# Learning binder design against a gamma-glutamylcyclotransferase

The target is a putative gamma-glutamylcyclotransferase from the CS clade.

Target sequence: MTGTAFVYGTLMADEVLRLLIKRVPRTRPAVLPGYTRYKVKGQVFPAIVPSTSECKVEGKVLMDLSDKELEVLDVYESEEYYRATVSPVLDDGSTIKADVYVWKDQYRHMLQLEPWSYEDWFVNHHDAWVSKLTPNGAHPEGHM

Starting minibinder: QDLSGYSEEERIRIFREEFEELLRELEEADRRGASKEELLRIIARMFRFLKDFFGQAQSPEEFNLFLENFSIVADYLEYVMER

Folding the sequences together gives this model.
Amino acid sequence: MTGTAFVYGTLMADEVLRLLIKRVPRTRPAVLPGYTRYKVKGQVFPAIVPSTSECKVEGKVLMDLSDKELEVLDVYESEEYYRATVSPVLDDGSTIKADVYVWKDQYRHMLQLEPWSYEDWFVNHHDAWVSKLTPNGAHPEGHM
Amino acid sequence: QDLSGYSEEERIRIFREEFEELLRELEEADRRGASKEELLRIIARMFRFLKDFFGQAQSPEEFNLFLENFSIVADYLEYVMER
Repeated sequence: MTGTAFVYGTLMADEVLRLLIKRVPRTRPAVLPGYTRYKVKGQVFPAIVPSTSECKVEGKVLMDLSDKELEVLDVYESEEYYRATVSPVLDDGSTIKADVYVWKDQYRHMLQLEPWSYEDWFVNHHDAWVSKLTPNGAHPEGHM
Repeated sequence: QDLSGYSEEERIRIFREEFEELLRELEEADRRGASKEELLRIIARMFRFLKDFFGQAQSPEEFNLFLENFSIVADYLEYVMER
């Protein structure tokens, strides 16, 4: 079975996906209405919570994900998120059913009221992230 | 853990010590035949640790250390998922 995920933070970066699921899935730009994206205190990654209908989150959908790949993403996210089914709006105005990682209400105190910016993250962290992702990091010897 | 008052060298040392402890925990659980669920829980904690460190990293060496160990955890996750 294949799935679709709407992503709005670090999973928008191809290099993160390549490390986690060993490929870059097909994607399309999308907007998720009814949510607001915040910074998480002391972290470089964001979270979204339900908000009013005027609010929206820009992101993209990852298409044709296997159940195994979704499980990897579940492990990568954290217990502070839950998966919800949503209907983001694609760049052609149509909607698509997708899963999204939403911050649990019990952890709302960890959020800042400051908007999280993918562009700021990309400029400040992606280059460091990507320029160091090229290979030969220390791995345990092949005995795992 | 708040590392803002530490030197680069101290932050790197603390990172290495804590990551090595988590990795030993994962490897020990794997050796004793722990369930996929238990292994995935440890891996999730390691991703959290890595994300926390990345948010505090201040130098290229710290970013490189993060990326190297992120790759280790991601590779281990792949191994566990194939079982």

Every structure and binding outcome here comes from computation rather than experiment.

## Mutant 1: M81->R

Q: On the binder's third helix, M81 rests against target E71 and V72, and its backbone hydrogen-bonds to K68. If the starting design acquires M81->R, which way does binding move?

A: Downward, the prediction says, so M81 stays. R81 keeps these neighbours and adds a salt bridge to E71. That pairing may not repay the cost of partly burying a charge.

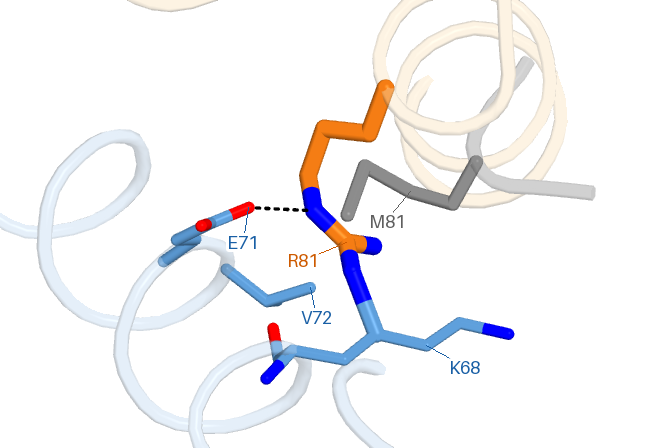
M81->R beside target K68, E71 and V72, with the old side chain gray, the new one orange and target residues blue. The close-ups each come from a single predicted structure, whose polar contacts are dashed; a bond that most other predictions lack is treated as absent in the text.

## Mutant 2: F54->R

Q: F54, on the binder's second helix, lies against target V44, H125 and W129. How would you describe the impact of F54->R?

A: Strongly negative, by prediction, and the replacement is dropped. The mutant cannot be placed reliably on the target. In this starting arrangement, the phenyl ring may supply nonpolar packing that arginine cannot.

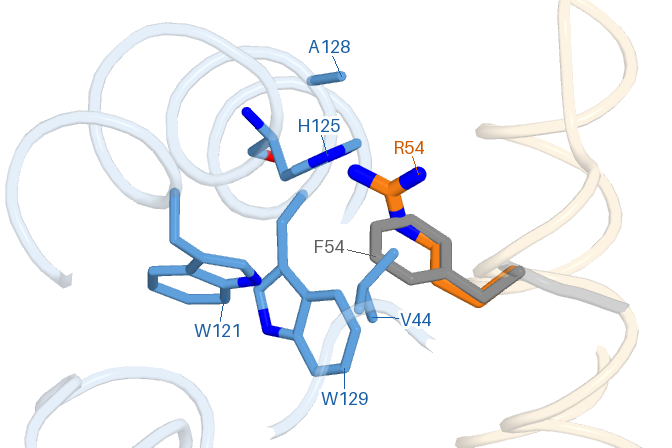
F54->R laid onto the earlier pose, near target V44, H125 and W129.

## Mutant 3: A44->Y + L77->W

Q: Binder A44 in helix 2 grazes target V75, while L77 in helix 3 meets target V72 and V75. After A44->Y + L77->W, how well does the binder bind?

A: It is predicted to bind far less well, so neither is kept. No dependable bound structure emerges. The large rings may crowd the surface around V75, though either could be responsible.

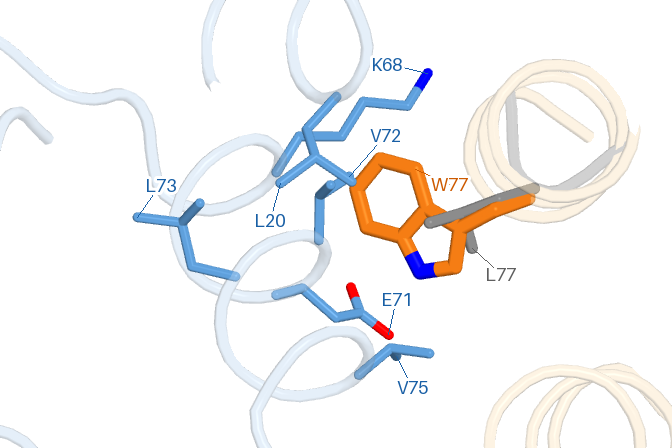
L77->W laid onto the earlier pose, near target L20, V72 and V75.

## Mutant 4: L40->K

Q: Binder L40 in helix 2 leans on target V75. What consequence does L40->K have for binding?

A: Predicted binding becomes stronger, making this the best design so far. K40 still touches V75 and forms a salt bridge with target E71. Lysine seems to suit this boundary, offering its carbon chain to the valine and its charged tip to the acid.

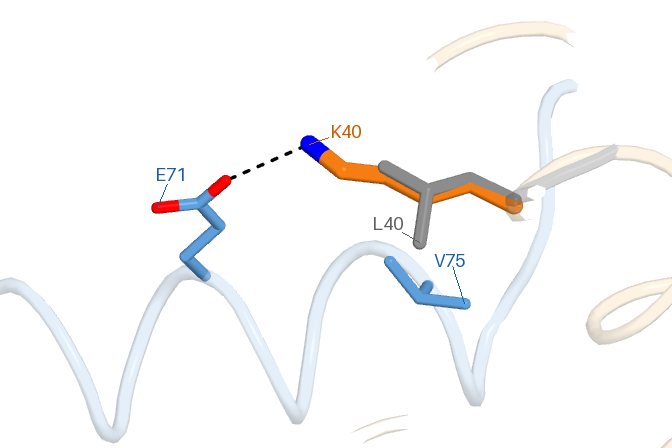
L40->K beside target E71 and V75, with the old binder laid onto the new pose.

## Mutant 5: D52->N + M81->L

Q: Binder D52 in helix 2 brushes target Q43, and M81 now sits against target K68 and E71. Does D52->N + M81->L favour or disfavour binding?

A: It favours modelled binding, and both replacements carry forward. N52 nestles against Q43 and hydrogen-bonds to it, L81 touches E71, and binder F63 gains contact with target W129. The amide may be a better partner for Q43, but the credit cannot be divided.

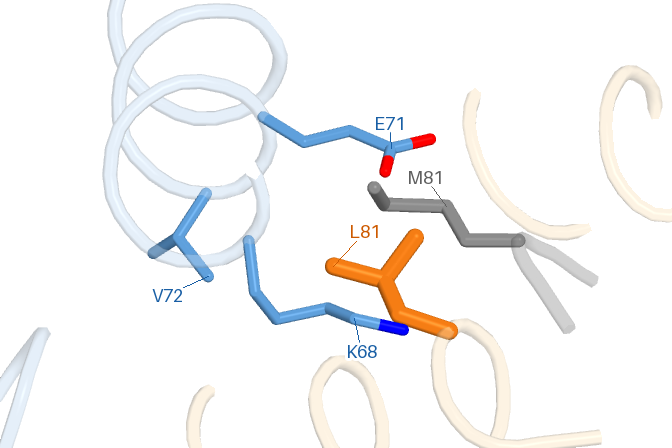
M81->L beside target K68, E71 and V72.

## Mutant 6: F47->W + Q58->W

Q: Binder F47 in helix 2 fits against target L20, V75 and Y76, while Q58 in a binder loop skims target K132. Is F47->W + Q58->W better, worse or a tie?

A: Much worse in the prediction, so both are discarded. W47 keeps the same partners, and W58 finds no lasting one. The contacts leave the size of the loss unexplained, although tryptophan may fit this hydrophobic patch awkwardly.

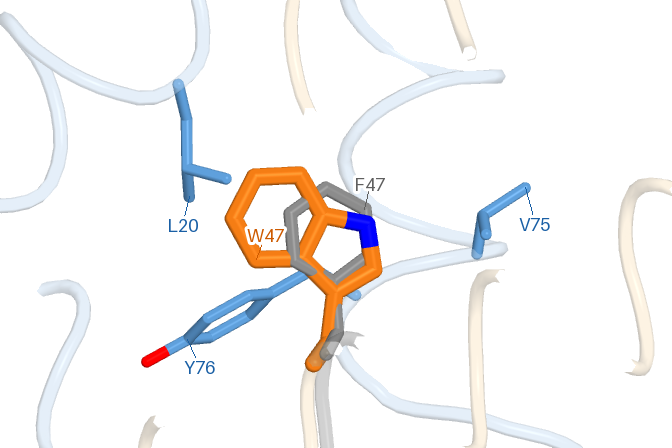
F47->W among target L20, V75 and Y76.

## Mutant 7: F47->M + Q58->E

Q: Binder F47 again meets target L20, V75 and Y76, with Q58 just reaching target K132. Where would F47->M + Q58->E send binding?

A: Downward, as computed, and neither stays. M47 retains L20 and Y76 but loses V75, and E58 has no stable partner, though binder L81 picks up target V72. Phenylalanine may match the patch best, but both tests also alter position 58.

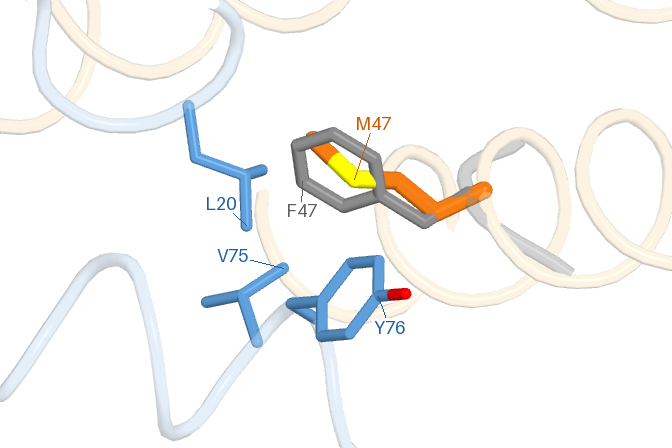
F47->M among target L20, V75 and Y76.

## Mutant 8: A44->Y + R48->N + K51->M

Q: Along binder helix 2, A44 grazes target V75, and R48 hydrogen-bonds to target S78 and pairs with E80. Binder K51 lies against target F45 and Y76, hydrogen-bonding to the latter's backbone. What is the impact of A44->Y + R48->N + K51->M?

A: The predicted impact is very negative, and all are dropped. Y44 only skims the target around V75 to E80, N48 brushes F45, and M51 meets target T10 and Y76. Losing the salt bridge and hydrogen bonds is a plausible cause, though tyrosine's bulk may contribute.

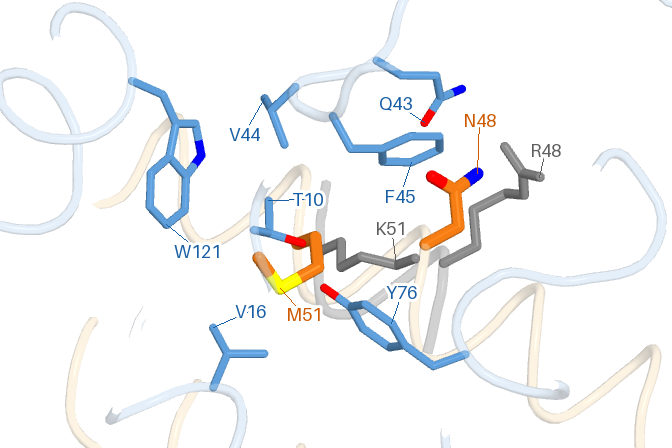
R48->N + K51->M near target T10, F45 and Y76.

## Mutant 9: L81->E

Q: Binder L81 rests on target E71. How well does the design bind after L81->E?

A: Far less well, according to the prediction, so leucine remains. E81 puts a negative charge beside E71, and binder K40 loses its salt bridge to that residue. Repulsion probably unsettles this end of the interface.

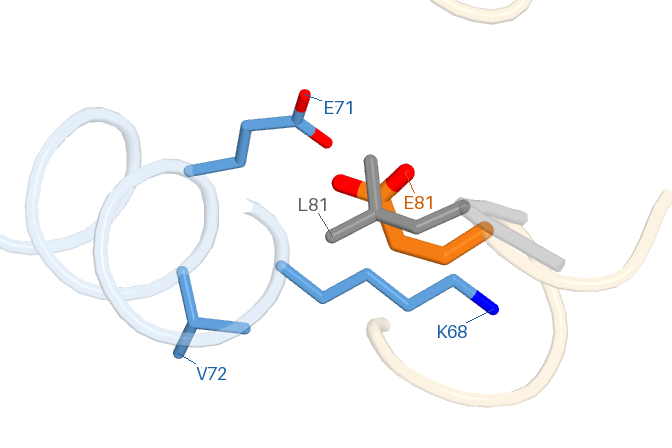
L81->E beside target K68, E71 and V72.

## Mutant 10: F54->R

Q: In the best design so far, binder F54 contacts target H126, a different setting from the start. What does F54->R do to binding here?

A: Predicted binding is essentially unchanged, and the replacement is not adopted. R54 lies against H126 and hydrogen-bonds to it, perhaps compensating for the lost ring. Compare mutant 2: a replacement's effect can depend on the design that receives it.

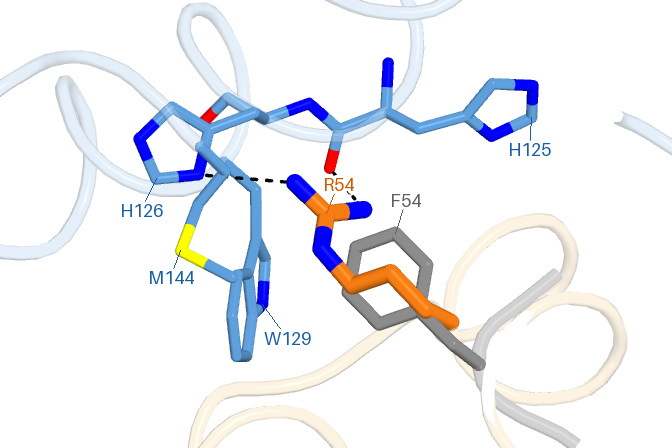
F54->R near target H125, H126 and W129.

## Mutant 11: F54->K + L81->R

Q: Binder F54 touches target H126, and binder L81 touches target E71. Is binding favoured or disfavoured by F54->K + L81->R?

A: It is heavily disfavoured in the computation, so neither is retained. There is no trustworthy complex to inspect. Arginine at 81 also hurts in mutant 1, making it a suspect, but K54 may share the blame.

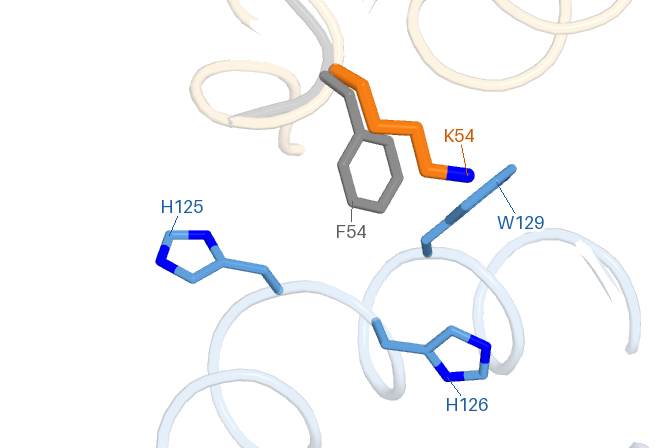
F54->K laid onto the earlier pose, near target H125, H126 and W129.

## Mutant 12: L81->S

Q: L81->S puts a small polar side chain where the binder's leucine meets target E71. Would you tag it better, worse or tie?

A: Worse, by a wide predicted margin, and L81 stays. S81 makes no persistent contact with the target, presumably because it is too short to fill leucine's space.

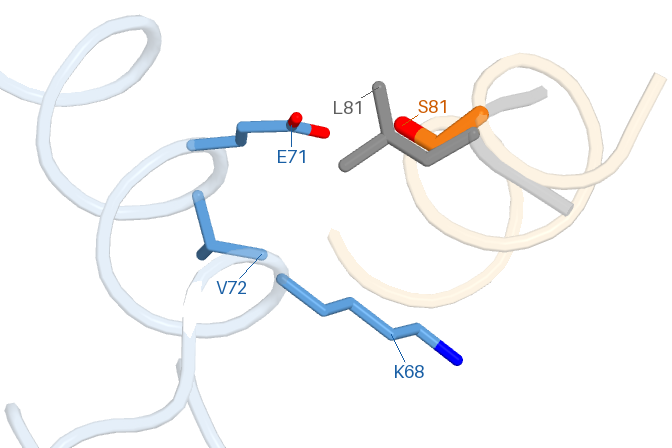
L81->S beside target K68, E71 and V72.

## Mutant 13: A44->H + R48->S

Q: Binder A44 lightly touches target V75, while R48 hydrogen-bonds to target S78 and forms a salt bridge with E80. If the best design so far acquires A44->H + R48->S, which way does binding go?

A: It is expected to fall, so both are set aside. H44 hydrogen-bonds to the V75 backbone and rests on S78, but S48 has no lasting hold. Histidine's new contacts apparently fail to offset the missing arginine.

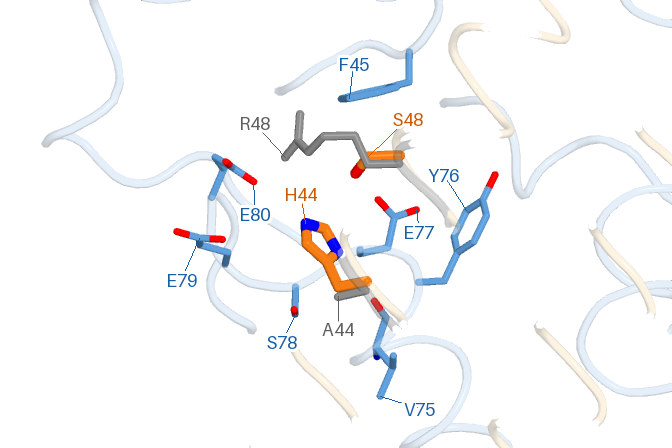
A44->H + R48->S near target V75, S78 and E80.

## Mutant 14: L81->Y

Q: Binder L81 still sits against target E71. How would you rate the impact of L81->Y?

A: Sharply negative for predicted binding, so it is rejected. Y81 touches E71 and target V72 and hydrogen-bonds to the E71 backbone, but binder K40's salt bridge to E71 disappears. The ring may gain its contacts at the expense of a more useful one.

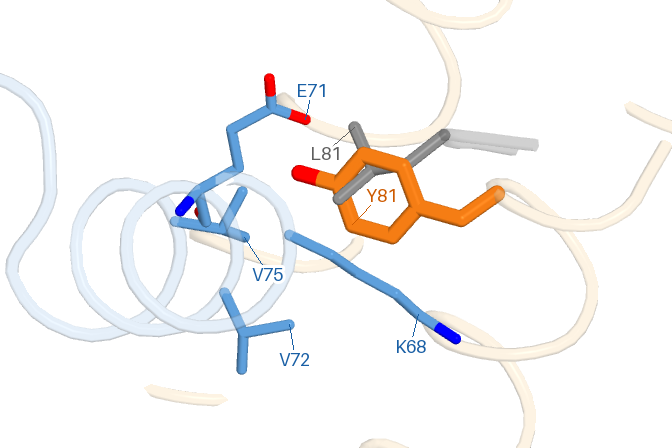
L81->Y beside target E71, V72 and V75.

## Mutant 15: F54->R + F63->Y + E82->D

Q: Binder F54 contacts target H126. In binder helix 3, F63 meets target W129 and E82 just reaches target K68. After F54->R + F63->Y + E82->D, how well does the binder bind?

A: Better than before, by prediction, and all three carry forward. R54 forms a salt bridge with target E15 and lies against W121. Y63 touches H126 and W129, D82 pairs with K68, and binder P60 gains contact with W129. Tyrosine may cover H126 as arginine turns toward E15, but no replacement's share is isolated.

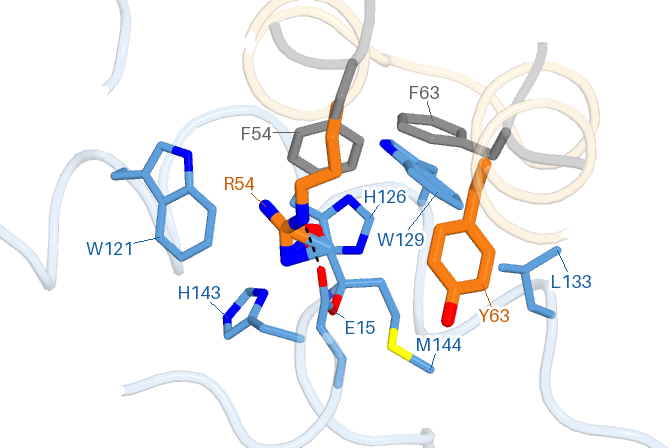
F54->R + F63->Y near target E15, W121, H126 and W129.

## Mutant 16: A57->V + F66->M

Q: Binder loop residue A57 rests on target W129, and F66 in helix 3 brushes target E15 and L19. What follows for binding from A57->V + F66->M?

A: No real change is predicted, and neither is adopted. V57 keeps W129, while M66 has no steady partner. Binder R54 gains a hydrogen bond to target H126, but Y63 leaves H126 and N52 loses its bond to the target's V44 backbone. These shifts may roughly cancel.

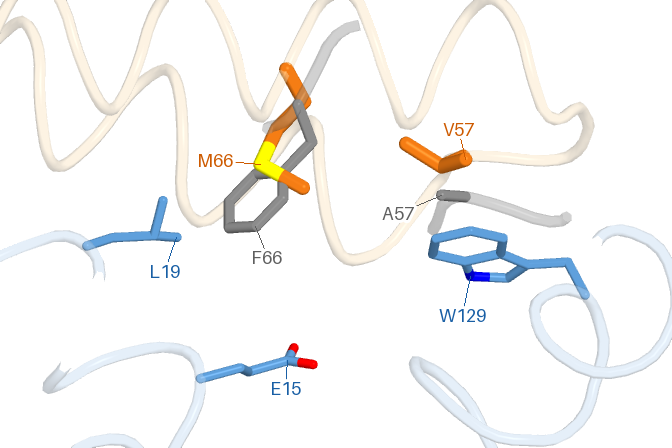
A57->V + F66->M near target E15, L19 and W129.

## What this target wants from a binder

The best design overall is mutant 15, predicted to bind far better than the start. It carries L40->K + D52->N + F54->R + F63->Y + M81->L + E82->D.

Final sequence: QDLSGYSEEERIRIFREEFEELLRELEEADRRGASKEELKRIIARMFRFLKNFRGQAQSPEEYNLFLENFSIVADYLEYVLDR

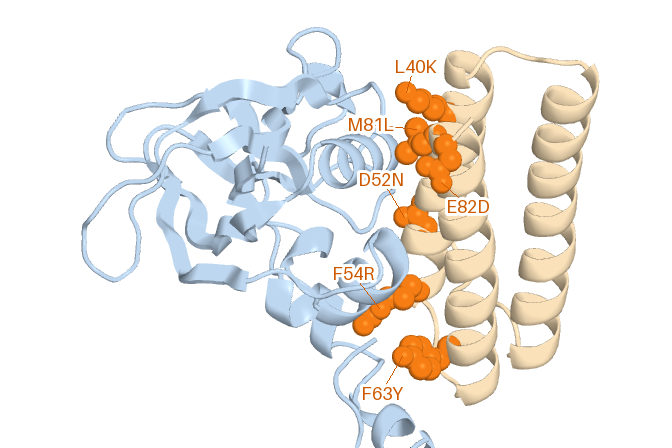
The final complex, with the target pale blue, the binder pale orange and side chains that differ from the start as orange spheres.

The predictions favour a hydrophobic centre, where binder F47, F70 and L77 together cover target L19, L20, V72, V75 and Y76. Nearby, they favour long, positive binder side chains that both pack and make polar bonds: K40 to target E71, R48 to S78 and E80, and K51 to the Y76 backbone.

Around this centre, the best model pairs binder N52's amide with target Q43, acidic binder D75 with target K22, and binder E78 and D82 with target K68. Binder A57, P60 and Y63 gather around target W129. Arginine at binder position 54 can reach target E15, but its value depends on its surroundings.

At binder position 81, the predictions favour a medium-sized nonpolar side chain such as leucine over charged, small polar or aromatic ones. Combined replacements also suggest, less directly, avoiding extra bulk at 44 and 77 and leaving F47, R48 and K51 in place.